Antibody Fv design against a gammaproteobacterial PilZ domain-containing protein

Target: MNASAPSPRQGILLLKIKDVNSLYISYMPFLKNGGLFAPTAQRYNLGDEVALLVTLIDESERLSVAGKVVWITPVGAQGNRTAGVGIQFNESSESEAARQRIEGLLAGSLTSERPTQTM

Starting Fv: VH: EVQLVQSGAEVKKPGESLKISCKGSGYTETSQYIGWVRQMPGKGLEWMGIILTYTGDARYSPSFQGQVTISADKSISTAYLQWSSLKASDTAMYYCARLDFEHPSFEFWGQGTLVTVSS VL: DIVMTQSPDSLAVSLGERATINCKSSQSLGNSETKTPNFAWYQQKPGQPPKLLIYWASTRESGVPDRFSGSGSGTDFTLTISSLQAEDVAVYYCQQARLPTITFGQGTKVEIK

Folding the sequences together gives this model.
Amino acid sequence: MNASAPSPRQGILLLKIKDVNSLYISYMPFLKNGGLFAPTAQRYNLGDEVALLVTLIDESERLSVAGKVVWITPVGAQGNRTAGVGIQFNESSESEAARQRIEGLLAGSLTSERPTQTM
Amino acid sequence: EVQLVQSGAEVKKPGESLKISCKGSGYTETSQYIGWVRQMPGKGLEWMGIILTYTGDARYSPSFQGQVTISADKSISTAYLQWSSLKASDTAMYYCARLDFEHPSFEFWGQGTLVTVSS
Amino acid sequence: DIVMTQSPDSLAVSLGERATINCKSSQSLGNSETKTPNFAWYQQKPGQPPKLLIYWASTRESGVPDRFSGSGSGTDFTLTISSLQAEDVAVYYCQQARLPTITFGQGTKVEIK
């Protein structure tokens, strides 16, 4: 539910991630429940609530997760940064499943090593 | 331009508490990843932990978990590193640094805060 | 945690000669298709904070001279100074940030021979 006028708080953000290296760049693991960076020129405020709909790699995997904007890279940011927003996943079973799936894809595709690391 | 200004040098006794600060400026807005790095005299760099200033959520290196507290006050763009009870082995230079999310590396560094703990 | 091991610990090189520093991670930081591994090199001169030189293993930070170059992938990375200058005397650190952890190598001291 949108909390107040004129705030369009319940936005839907579509994110298509075409390959594992794009997922690697987009994933924000320091965020408490995990999160994703979504490139966009659309303006957001910190704290905006977002329903994030993600299509992973060849459209074979889809993730749906609610989150909040916790990071903004504005259009024209220094260093030719990609404009967009970082969405921290809300605490939920859907978010945990999304986080585990993303981390599994990254671990499986980025390393040929067999060690198990404790975090 | 982006600047990180740290609080001044500290001379303390074992058992005393301490909170040092890192104030950022020149940002376009938003949340910042601020990390803390220890350098013991004559030694290398050790990552202690990182905080996203908007959320106040910190993550620690396993070696420093439970040893220090990292916090932030986003209203004044300041991150903190805090000890409840200093030890002589805490004698070191402490740097804060801003992590670039897109290429996770520390692109801006504070000038350092020398902490000396001696009886 | 991912351990970053540099070699050598110290290196003496004549002015104008090539200096080469190696860094090995205990776990892979990417595969052969990863063009932006989360790996960086820093320079620290005496009495100064570290300065970022290279990110994504091979991309020079703005203002860094082109005599500095980085290469490597997976577990093996290299910093090269093609023609050592007097102002390059420093300690050099590698760093991984295959999140959520960040670790530095132990450092390599570069001196003029």
């Amino acid at each position: 539910m949108n909390a107040s006028a004129p705030s369009p708080r319940q936005g839907i953000l579509l994110l298509k991630i075409k390959d594992v290296n794009s997922l690697y760049i987009s994933y924000m693991p320091f965020l408490k429940n995990g999160g994703l960076f979504a490139p966009t020129a659309q303006r957001y405020n910190l704290g905006d609530e977002v329903a994030l709909l993600v299509t992973l790699i060849d459209e074979s995997e889809r993730l749906s997760v609610a989150g909040k904007v916790v990071w903004i890279t504005p259009v024209g940011a220094q260093g030719n940064r990609t404009a967009g927003v970082g969405i921290q996943f809300n605490e939920s079973s859907e978010s945990e499943a999304a986080r585990q799936r993303i981390e599994g894809l990254l671990a499986g595709s980025l390393t040929s090593e067999r060690p198990t690391q404790t975090m | 331009e982006v600047q990180l200004v740290q609080s001044g040098a500290e001379v303390k006794k074992p058992g005393e508490s301490l909170k040092i600060s890192c104030k950022g400026s020149g940002y376009t807005e938003t949340s910042q990843y601020i990390g803390w790095v220890r350098q013991m005299p004559g030694k290398g760099l050790e990552w202690m932990g990182i905080i996203l200033t908007y959320t106040g959520d910190a993550r620690y290196s396993p070696s420093f978990q439970g040893q220090v507290t990292i916090s932030a006050d986003k209203s004044i763009s300041t991150a903190y590193l805090q000890w409840s009870s200093l030890k002589a082995s805490d004698t070191a230079m402490y740097y804060c640094a801003r992590l670039d999310f897109e290429h996770p590396s520390f692109e801006f560094w504070g000038q350092g805060t020398l902490v000396t703990v001696s009886s | 945690d991912i351990v970053m091991t540099q070699s050598p610990d110290s290196l003496a090189v004549s002015l104008g000669e090539r200096a080469t520093i190696n860094c090995k991670s205990s776990q892979s930081l990417g595969n052969s298709e990863t063009k932006t591994p989360n790996f960086a090199w820093y320079q620290q001169k005496p009495g100064q904070p570290p300065k970022l030189l290279i990110y994504w293993a091979s991309t020079r930070e703005s203002g860094v001279p082109d005599r500095f170059s980085g290469s490597g992938s997976g577990t093996d990375f290299t910093l090269t100074i093609s023609s050592l200058q007097a102002e390059d005397v420093a300690v050099y650190y590698c760093q991984q940030a295959r999140l959520p952890t960040i670790t530095f190598g132990q450092g390599t001291k570069v001196e003029i021979k």

Binder residues carry the prefix H: (heavy chain) or L: (light chain), and unprefixed residues belong to the target. Numbering is sequential along each chain. All structures and binding effects here, however reasonable they look, are computed and have not been measured.

The site is largely hydrophobic. The starting heavy chain surrounds Phe30 and covers Met28, Phe37, Leu46, Val70 and Trp71, with Lys32 and Arg81 offering positive charges. The light chain meets Asn21, Tyr24, Pro29, Phe30 and Leu110. Each round makes swaps in the parent, the best design so far, and is compared with it.

1. H:D57Q + L:E33I + L:P100Y. H:Asp57 in CDR-H2 rests against Lys32, L:Glu33 in CDR-L1 grazes Asn21, and L:Pro100 in CDR-L3 brushes Pro29 and Phe30. The set is predicted to impair binding and is dropped. H:Gln57 keeps Lys32 and hydrogen-bonds to Gln88, L:Ile33 has no lasting contact, and L:Tyr100 lies against Pro29 and Glu103. Removing the negative charge beside Lys32 may cost more than these contacts return, though no swap is isolated.

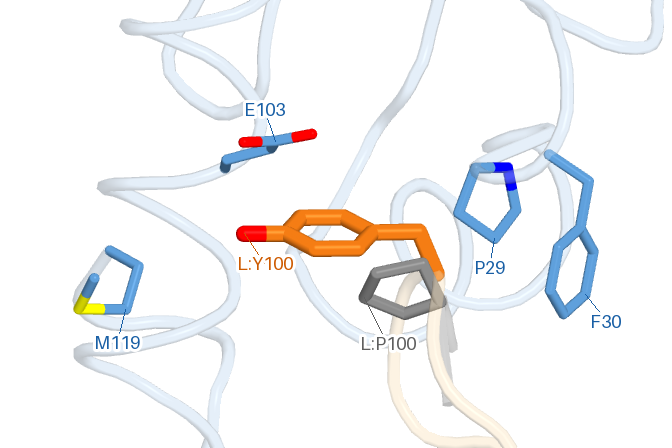
L:P100Y near Pro29, Phe30 and Glu103, with the old side chain gray, the new one orange and target residues blue. These views use one predicted model apiece and draw its polar contacts as dashes; the text counts only contacts that most of the models share.

2. L:P100R. The same proline, in marginal contact with Pro29 and Phe30, is swapped alone. This is predicted to improve binding, and the variant becomes the parent. L:Arg100 forms a salt bridge with Glu103, which probably outweighs its closeness to the like-charged Arg99.

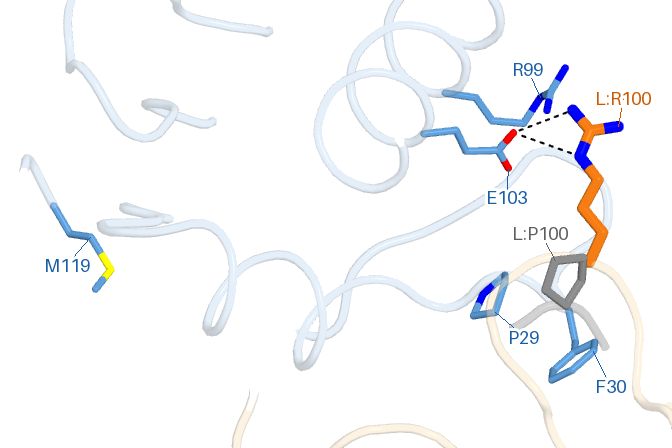
L:P100R with Pro29, Phe30, Arg99 and Glu103.

3. H:D100Q + L:L29V + L:R100Y. H:Asp100 in CDR-H3 pairs with Arg81, the L:Leu29 backbone hydrogen-bonds to Tyr24, and L:Arg100 pairs with Glu103. Predicted binding is about the same, so the parent stays. H:Gln100 still contacts Arg81, L:Val29 only grazes Leu110, and L:Tyr100 hydrogen-bonds to Glu103. Neutral contacts with the same partners may make up for the lost salt bridges.

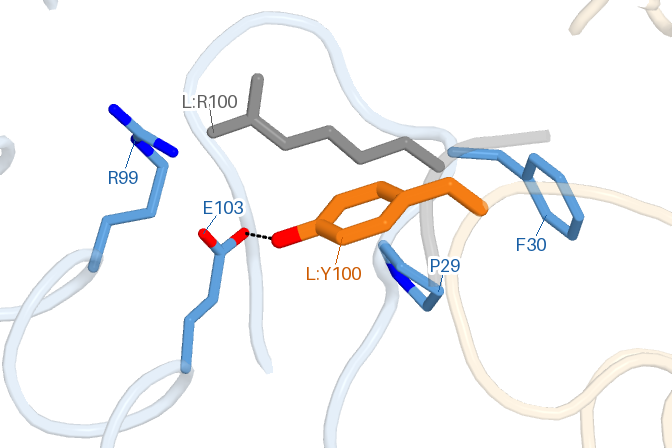
L:R100Y with Pro29, Phe30, Arg99 and Glu103.

4. H:Y33F + H:F101I + L:P37I. H:Tyr33 in CDR-H1 touches Phe30 and Trp71, H:Phe101 in CDR-H3 covers Met28, Phe37 and Trp71, and L:Pro37 skims Tyr24. The variant is expected to be a stronger binder, and all three swaps carry forward. H:Phe33 adds Met28 and Leu31 to its contacts, H:Ile101 retains Phe37 and Trp71, and L:Ile37 has no stable partner. A ring without the hydroxyl, helped by a smaller residue at H:101, may settle better into this nonpolar patch, but the contributions cannot be separated.

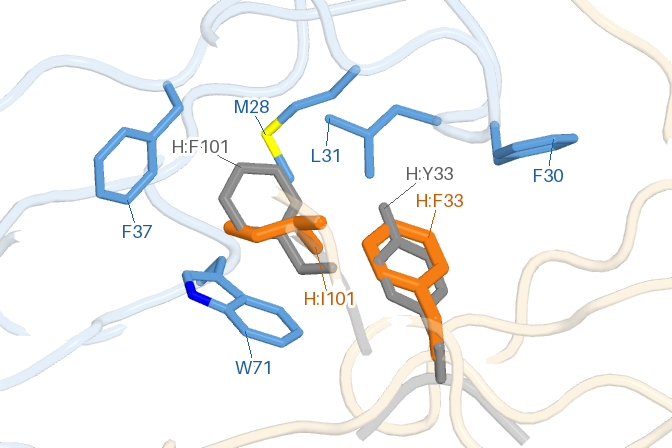
H:Y33F + H:F101I among Met28, Phe30, Leu31, Phe37 and Trp71.

5. H:S31P. This CDR-H1 serine lightly touches Val70 and Trp71. The swap leaves predicted binding essentially unchanged and is not kept. H:Pro31 sits against Leu46 and Trp71, while H:Glu29 loses Trp71 and H:Thr30 loses Leu46. The loop seems only to redistribute its contacts.

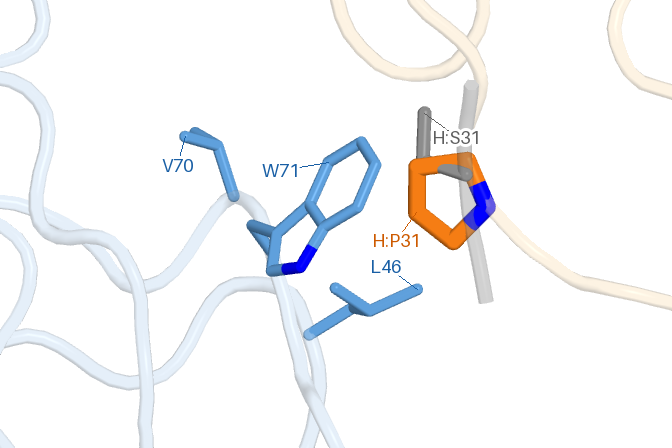
H:S31P with Leu46, Val70 and Trp71.

6. L:G30N. The CDR-L1 glycine just reaches Leu110. No real change in binding is predicted, and the parent stands. L:Asn30 finds no consistent partner, and heavy-chain contacts are both gained and lost, so the added side chain probably contributes little.

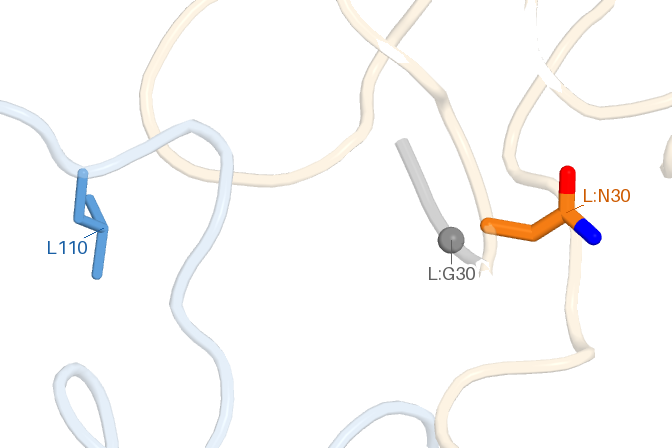
L:G30N shown with Leu110.

7. H:E102F + H:P104R + L:R98F. In CDR-H3, H:Glu102 only brushes Ile25, Arg81 and Thr82, and H:Pro104 holds no contact. L:Arg98 in CDR-L3 leans on Leu110. The design is predicted to bind better and becomes the parent. H:Phe102 meets Phe37, and L:Phe98 spans Tyr24 and Leu110. H:Arg104 lies along Pro29 and hydrogen-bonds to the backbones of Tyr24 and Tyr27. Rings against aromatic surface and an arginine donating to backbone carbonyls are both plausible gains, though no swap can be credited alone.

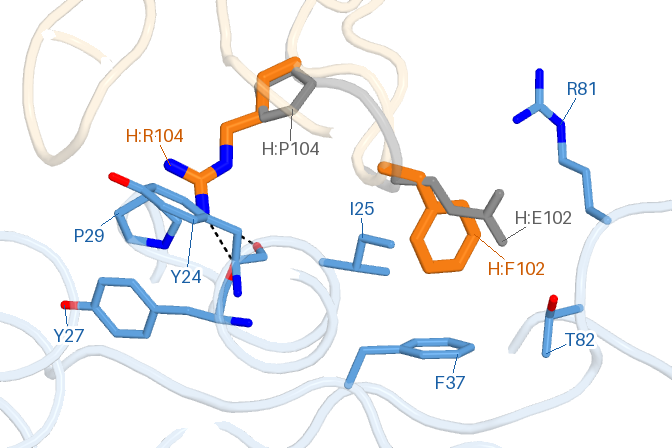
H:E102F + H:P104R with Tyr24, Tyr27, Pro29, Phe37 and Arg81.

8. H:D57E + L:N38A + L:T101S. H:Asp57 contacts Lys32, while L:Asn38 and L:Thr101 graze Tyr24 and Phe30, respectively. Binding is expected to match the parent, which is retained. The longer H:Glu57 makes a salt bridge with Lys32 and a hydrogen bond to Gln88. L:Ala38 touches Tyr24 and hydrogen-bonds to it through its own backbone, and L:Ser101 stays marginal. The contacts do not explain the lack of gain.

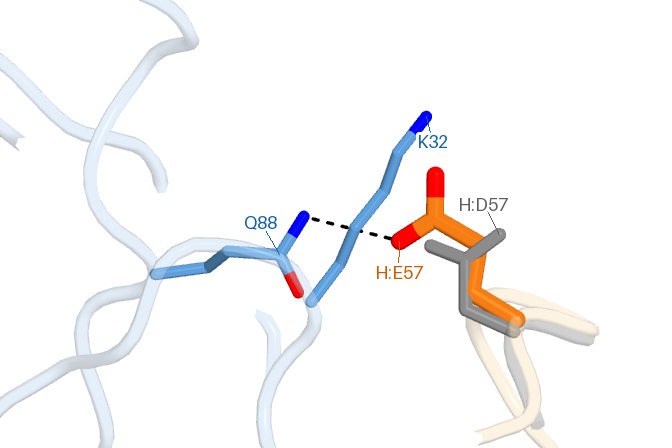
H:D57E with Lys32 and Gln88.

9. H:L52Q + H:L99R + L:T34D. H:Leu52 in CDR-H2 covers Val70 and Trp71, H:Leu99 in CDR-H3 abuts Phe30, and L:Thr34 in CDR-L1 rests on Tyr24. The variant is predicted to bind far worse and is discarded. H:Gln52 trades its nonpolar contacts for a hydrogen bond to the Val70 backbone, H:Arg99 remains against Phe30, and L:Asp34 leaves Tyr24 and only skims Asn21. Placing polar and charged groups on hydrophobic surface is a likely cost, with each swap's share unknown.

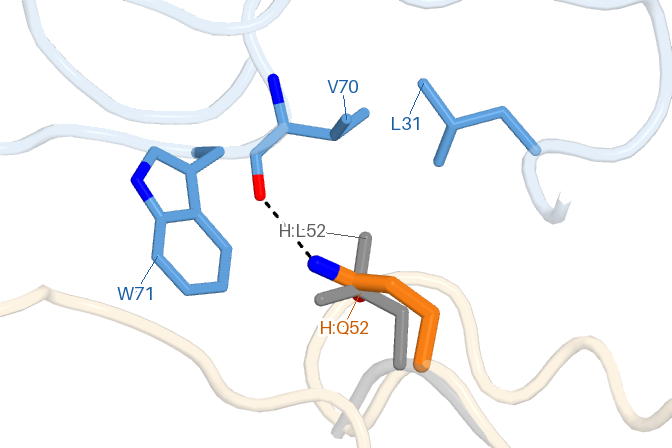
H:L52Q with Leu31, Val70 and Trp71.

10. H:D57A + L:L29G + L:R100Q. H:Asp57 touches Lys32, L:Leu29 now only brushes Tyr24 and Leu110, and L:Arg100 lies against Arg99 while pairing with Glu103. A weaker binder is expected, so the parent stays. H:Ala57 loses Lys32, and L:Gly29 remains peripheral. L:Gln100 hydrogen-bonds to Tyr27, Glu103 and the Phe30 backbone, but its neighbors L:Phe98 and L:Leu99 lose Tyr24 and Tyr27, respectively. The new bonds apparently fail to repay the lost salt bridge and packing.

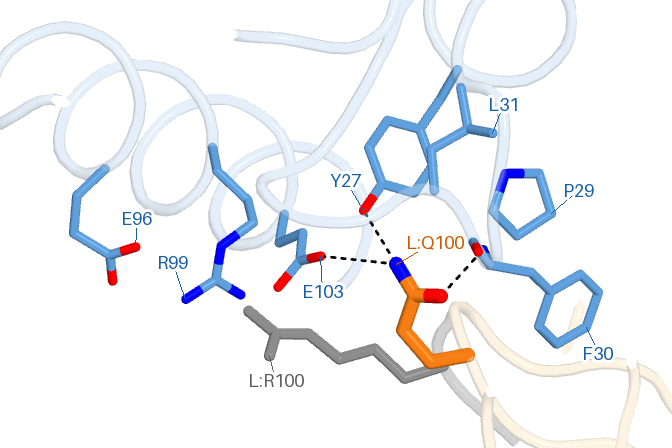
L:R100Q with Tyr27, Pro29, Phe30, Arg99 and Glu103.

11. H:F33V + H:R59K + L:T34A. H:Phe33 contacts Met28, Phe30, Leu31 and Trp71. H:Arg59 in CDR-H2 touches Phe30 and hydrogen-bonds to the Pro29 backbone, and L:Thr34 meets Tyr24. Together the swaps are predicted to impair binding, and none is kept. H:Lys59 reproduces the arginine's contacts, whereas H:Val33 scarcely reaches Trp71 and L:Ala34 gives up Tyr24. The valine and alanine are probably too small to cover those surfaces.

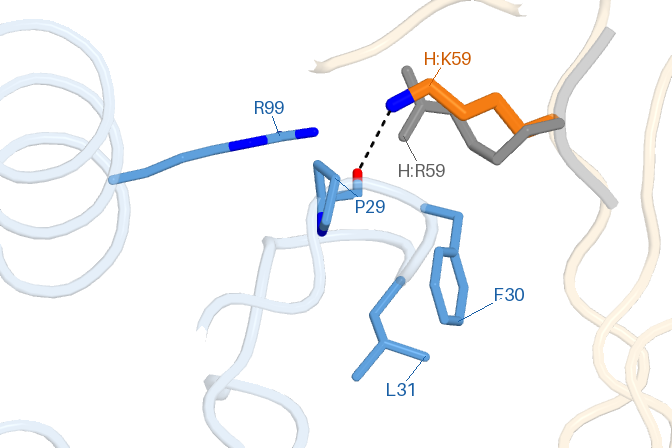
H:R59K with Pro29, Phe30, Leu31 and Arg99.

12. H:Y54D + H:D57M + H:R98G. H:Tyr54 in CDR-H2 covers Leu46 and Val70 and hydrogen-bonds to the Gly47 backbone. H:Asp57 touches Lys32, and H:Arg98 has no regular partner. This design is predicted to bind worse and is set aside. H:Asp54 keeps only Leu46, H:Met57 lies against Leu31 and Lys32, and H:Gly98 stays unengaged. Loss of the tyrosine ring, of the acid beside Lys32, or of both could account for the decline.

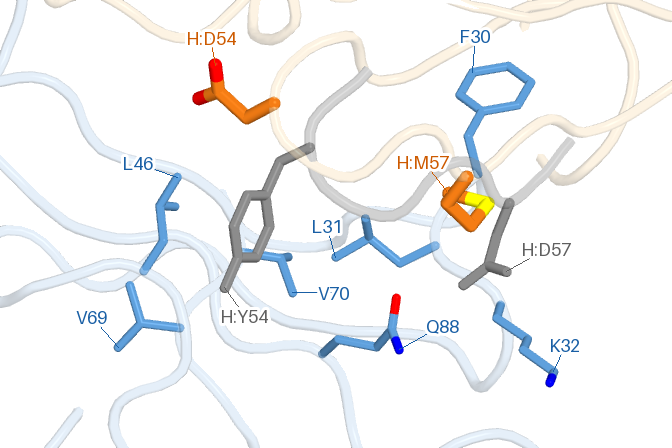
H:Y54D + H:D57M with Leu31, Lys32, Leu46 and Val70.

13. H:T30Y + H:L52I + L:R100K. H:Thr30 in CDR-H1 grazes Leu46 and Ile72, H:Leu52 covers Val70 and Trp71, and L:Arg100 pairs with Glu103. Predicted binding holds level, and the parent is unchanged. H:Tyr30 spreads over Leu46, Ile72 and Pro74, with a backbone hydrogen bond to Ile72. H:Ile52 contacts Leu31 and Val70, and L:Lys100 keeps the salt bridge. The conservative swaps seem to preserve the relevant chemistry, while the added ring brings no evident net gain.

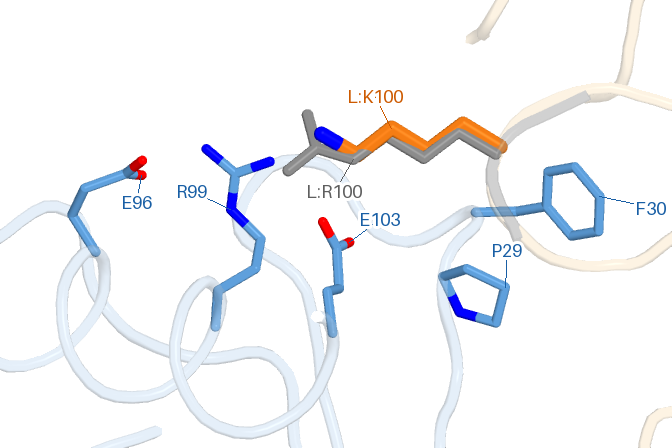
L:R100K with Glu96, Arg99 and Glu103.

14. H:G26W + H:R98V + H:F102W. Neither H:Gly26 nor H:Arg98 steadily engages the target, and H:Phe102 meets Phe37. The variant is predicted to bind about as well as the parent and is not adopted. H:Trp26 and H:Val98 remain unengaged, while H:Trp102 keeps Phe37 and adds Ile25 and Arg81. Either ring may be enough at this position.

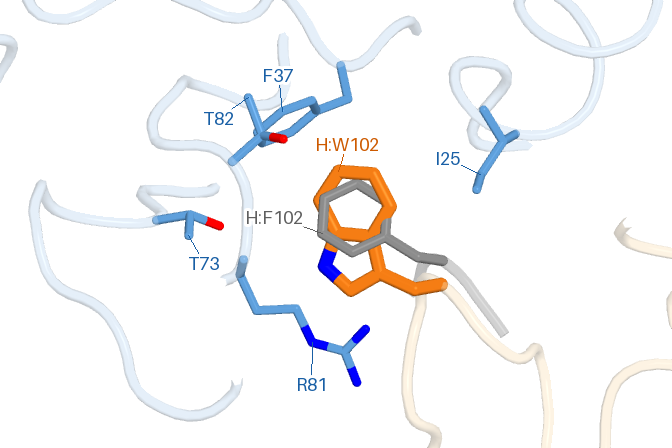
H:F102W with Ile25, Phe37 and Arg81.

15. H:T30A + H:D57E + L:T59N. H:Thr30 skims Leu46 and Ile72, H:Asp57 touches Lys32, and L:Thr59 in CDR-L2 has no lasting contact. The predicted effect on binding is neutral, so the parent remains. H:Ala30 just reaches Leu46, L:Asn59 finds no partner, and H:Glu57 again pairs with Lys32 and hydrogen-bonds to Gln88. As in round 8, the longer acid appears to offer no clear advantage.

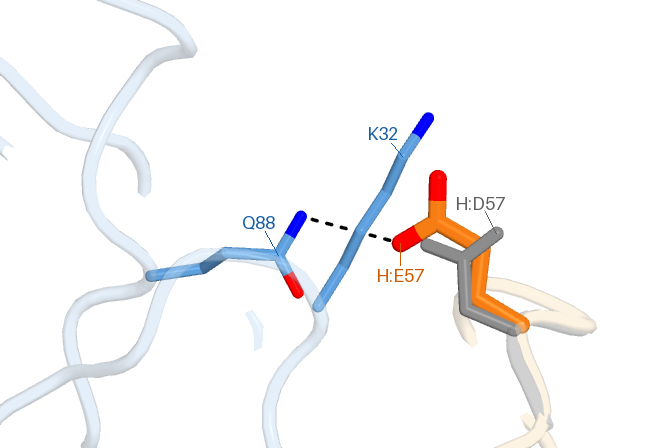
H:D57E beside Lys32 and Gln88.

The best design comes from round 7 and is predicted to bind far better than the start, with a confidently modelled interface. It carries H:Y33F + H:F101I + H:E102F + H:P104R + L:P37I + L:R98F + L:P100R.

Final Fv: VH: EVQLVQSGAEVKKPGESLKISCKGSGYTETSQFIGWVRQMPGKGLEWMGIILTYTGDARYSPSFQGQVTISADKSISTAYLQWSSLKASDTAMYYCARLDIFHRSFEFWGQGTLVTVSS VL: DIVMTQSPDSLAVSLGERATINCKSSQSLGNSETKTINFAWYQQKPGQPPKLLIYWASTRESGVPDRFSGSGSGTDFTLTISSLQAEDVAVYYCQQAFLRTITFGQGTKVEIK

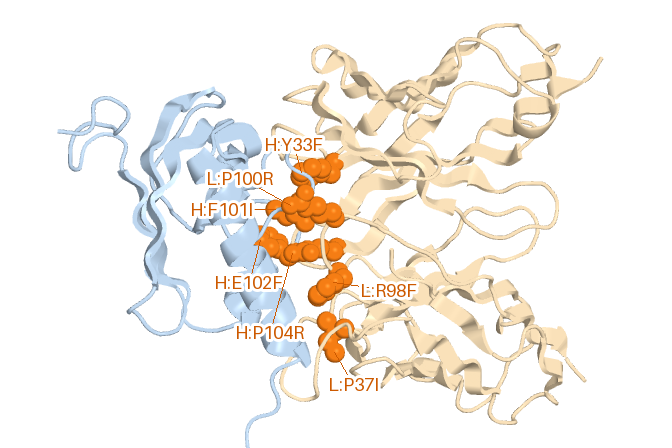
The final complex, with the target pale blue, the binder pale orange and the side chains that differ from the start as orange spheres.

The predictions favor nonpolar cover for Phe30, Val70 and Trp71. H:Phe33, H:Trp47, H:Ile50, H:Leu99 and L:Ile102 surround Phe30, aliphatic residues at H:52 and H:101 cover Val70 and Trp71, and H:Tyr54 extends to Leu46. They also favor aromatic rings at H:102 against Phe37 and at L:98 against Tyr24 and Leu110, with H:Arg104 bonding to the target backbone, although these three arrive as a group.

Among charged contacts, the clearest predicted gain is arginine at L:100 facing Glu103. Lysine or tyrosine there appears tolerated alongside other swaps. An acid at H:57 beside Lys32 also seems preferred, since every set that removes it is predicted to bind worse.

On the evidence of combined swaps, the predictions disfavor polar or charged replacements for H:Leu52 and H:Leu99, small residues in place of the rings at H:33 and H:54, and loss of the L:Thr34 contact with Tyr24. Extra contacts at the edge of the site often leave predicted binding where it was.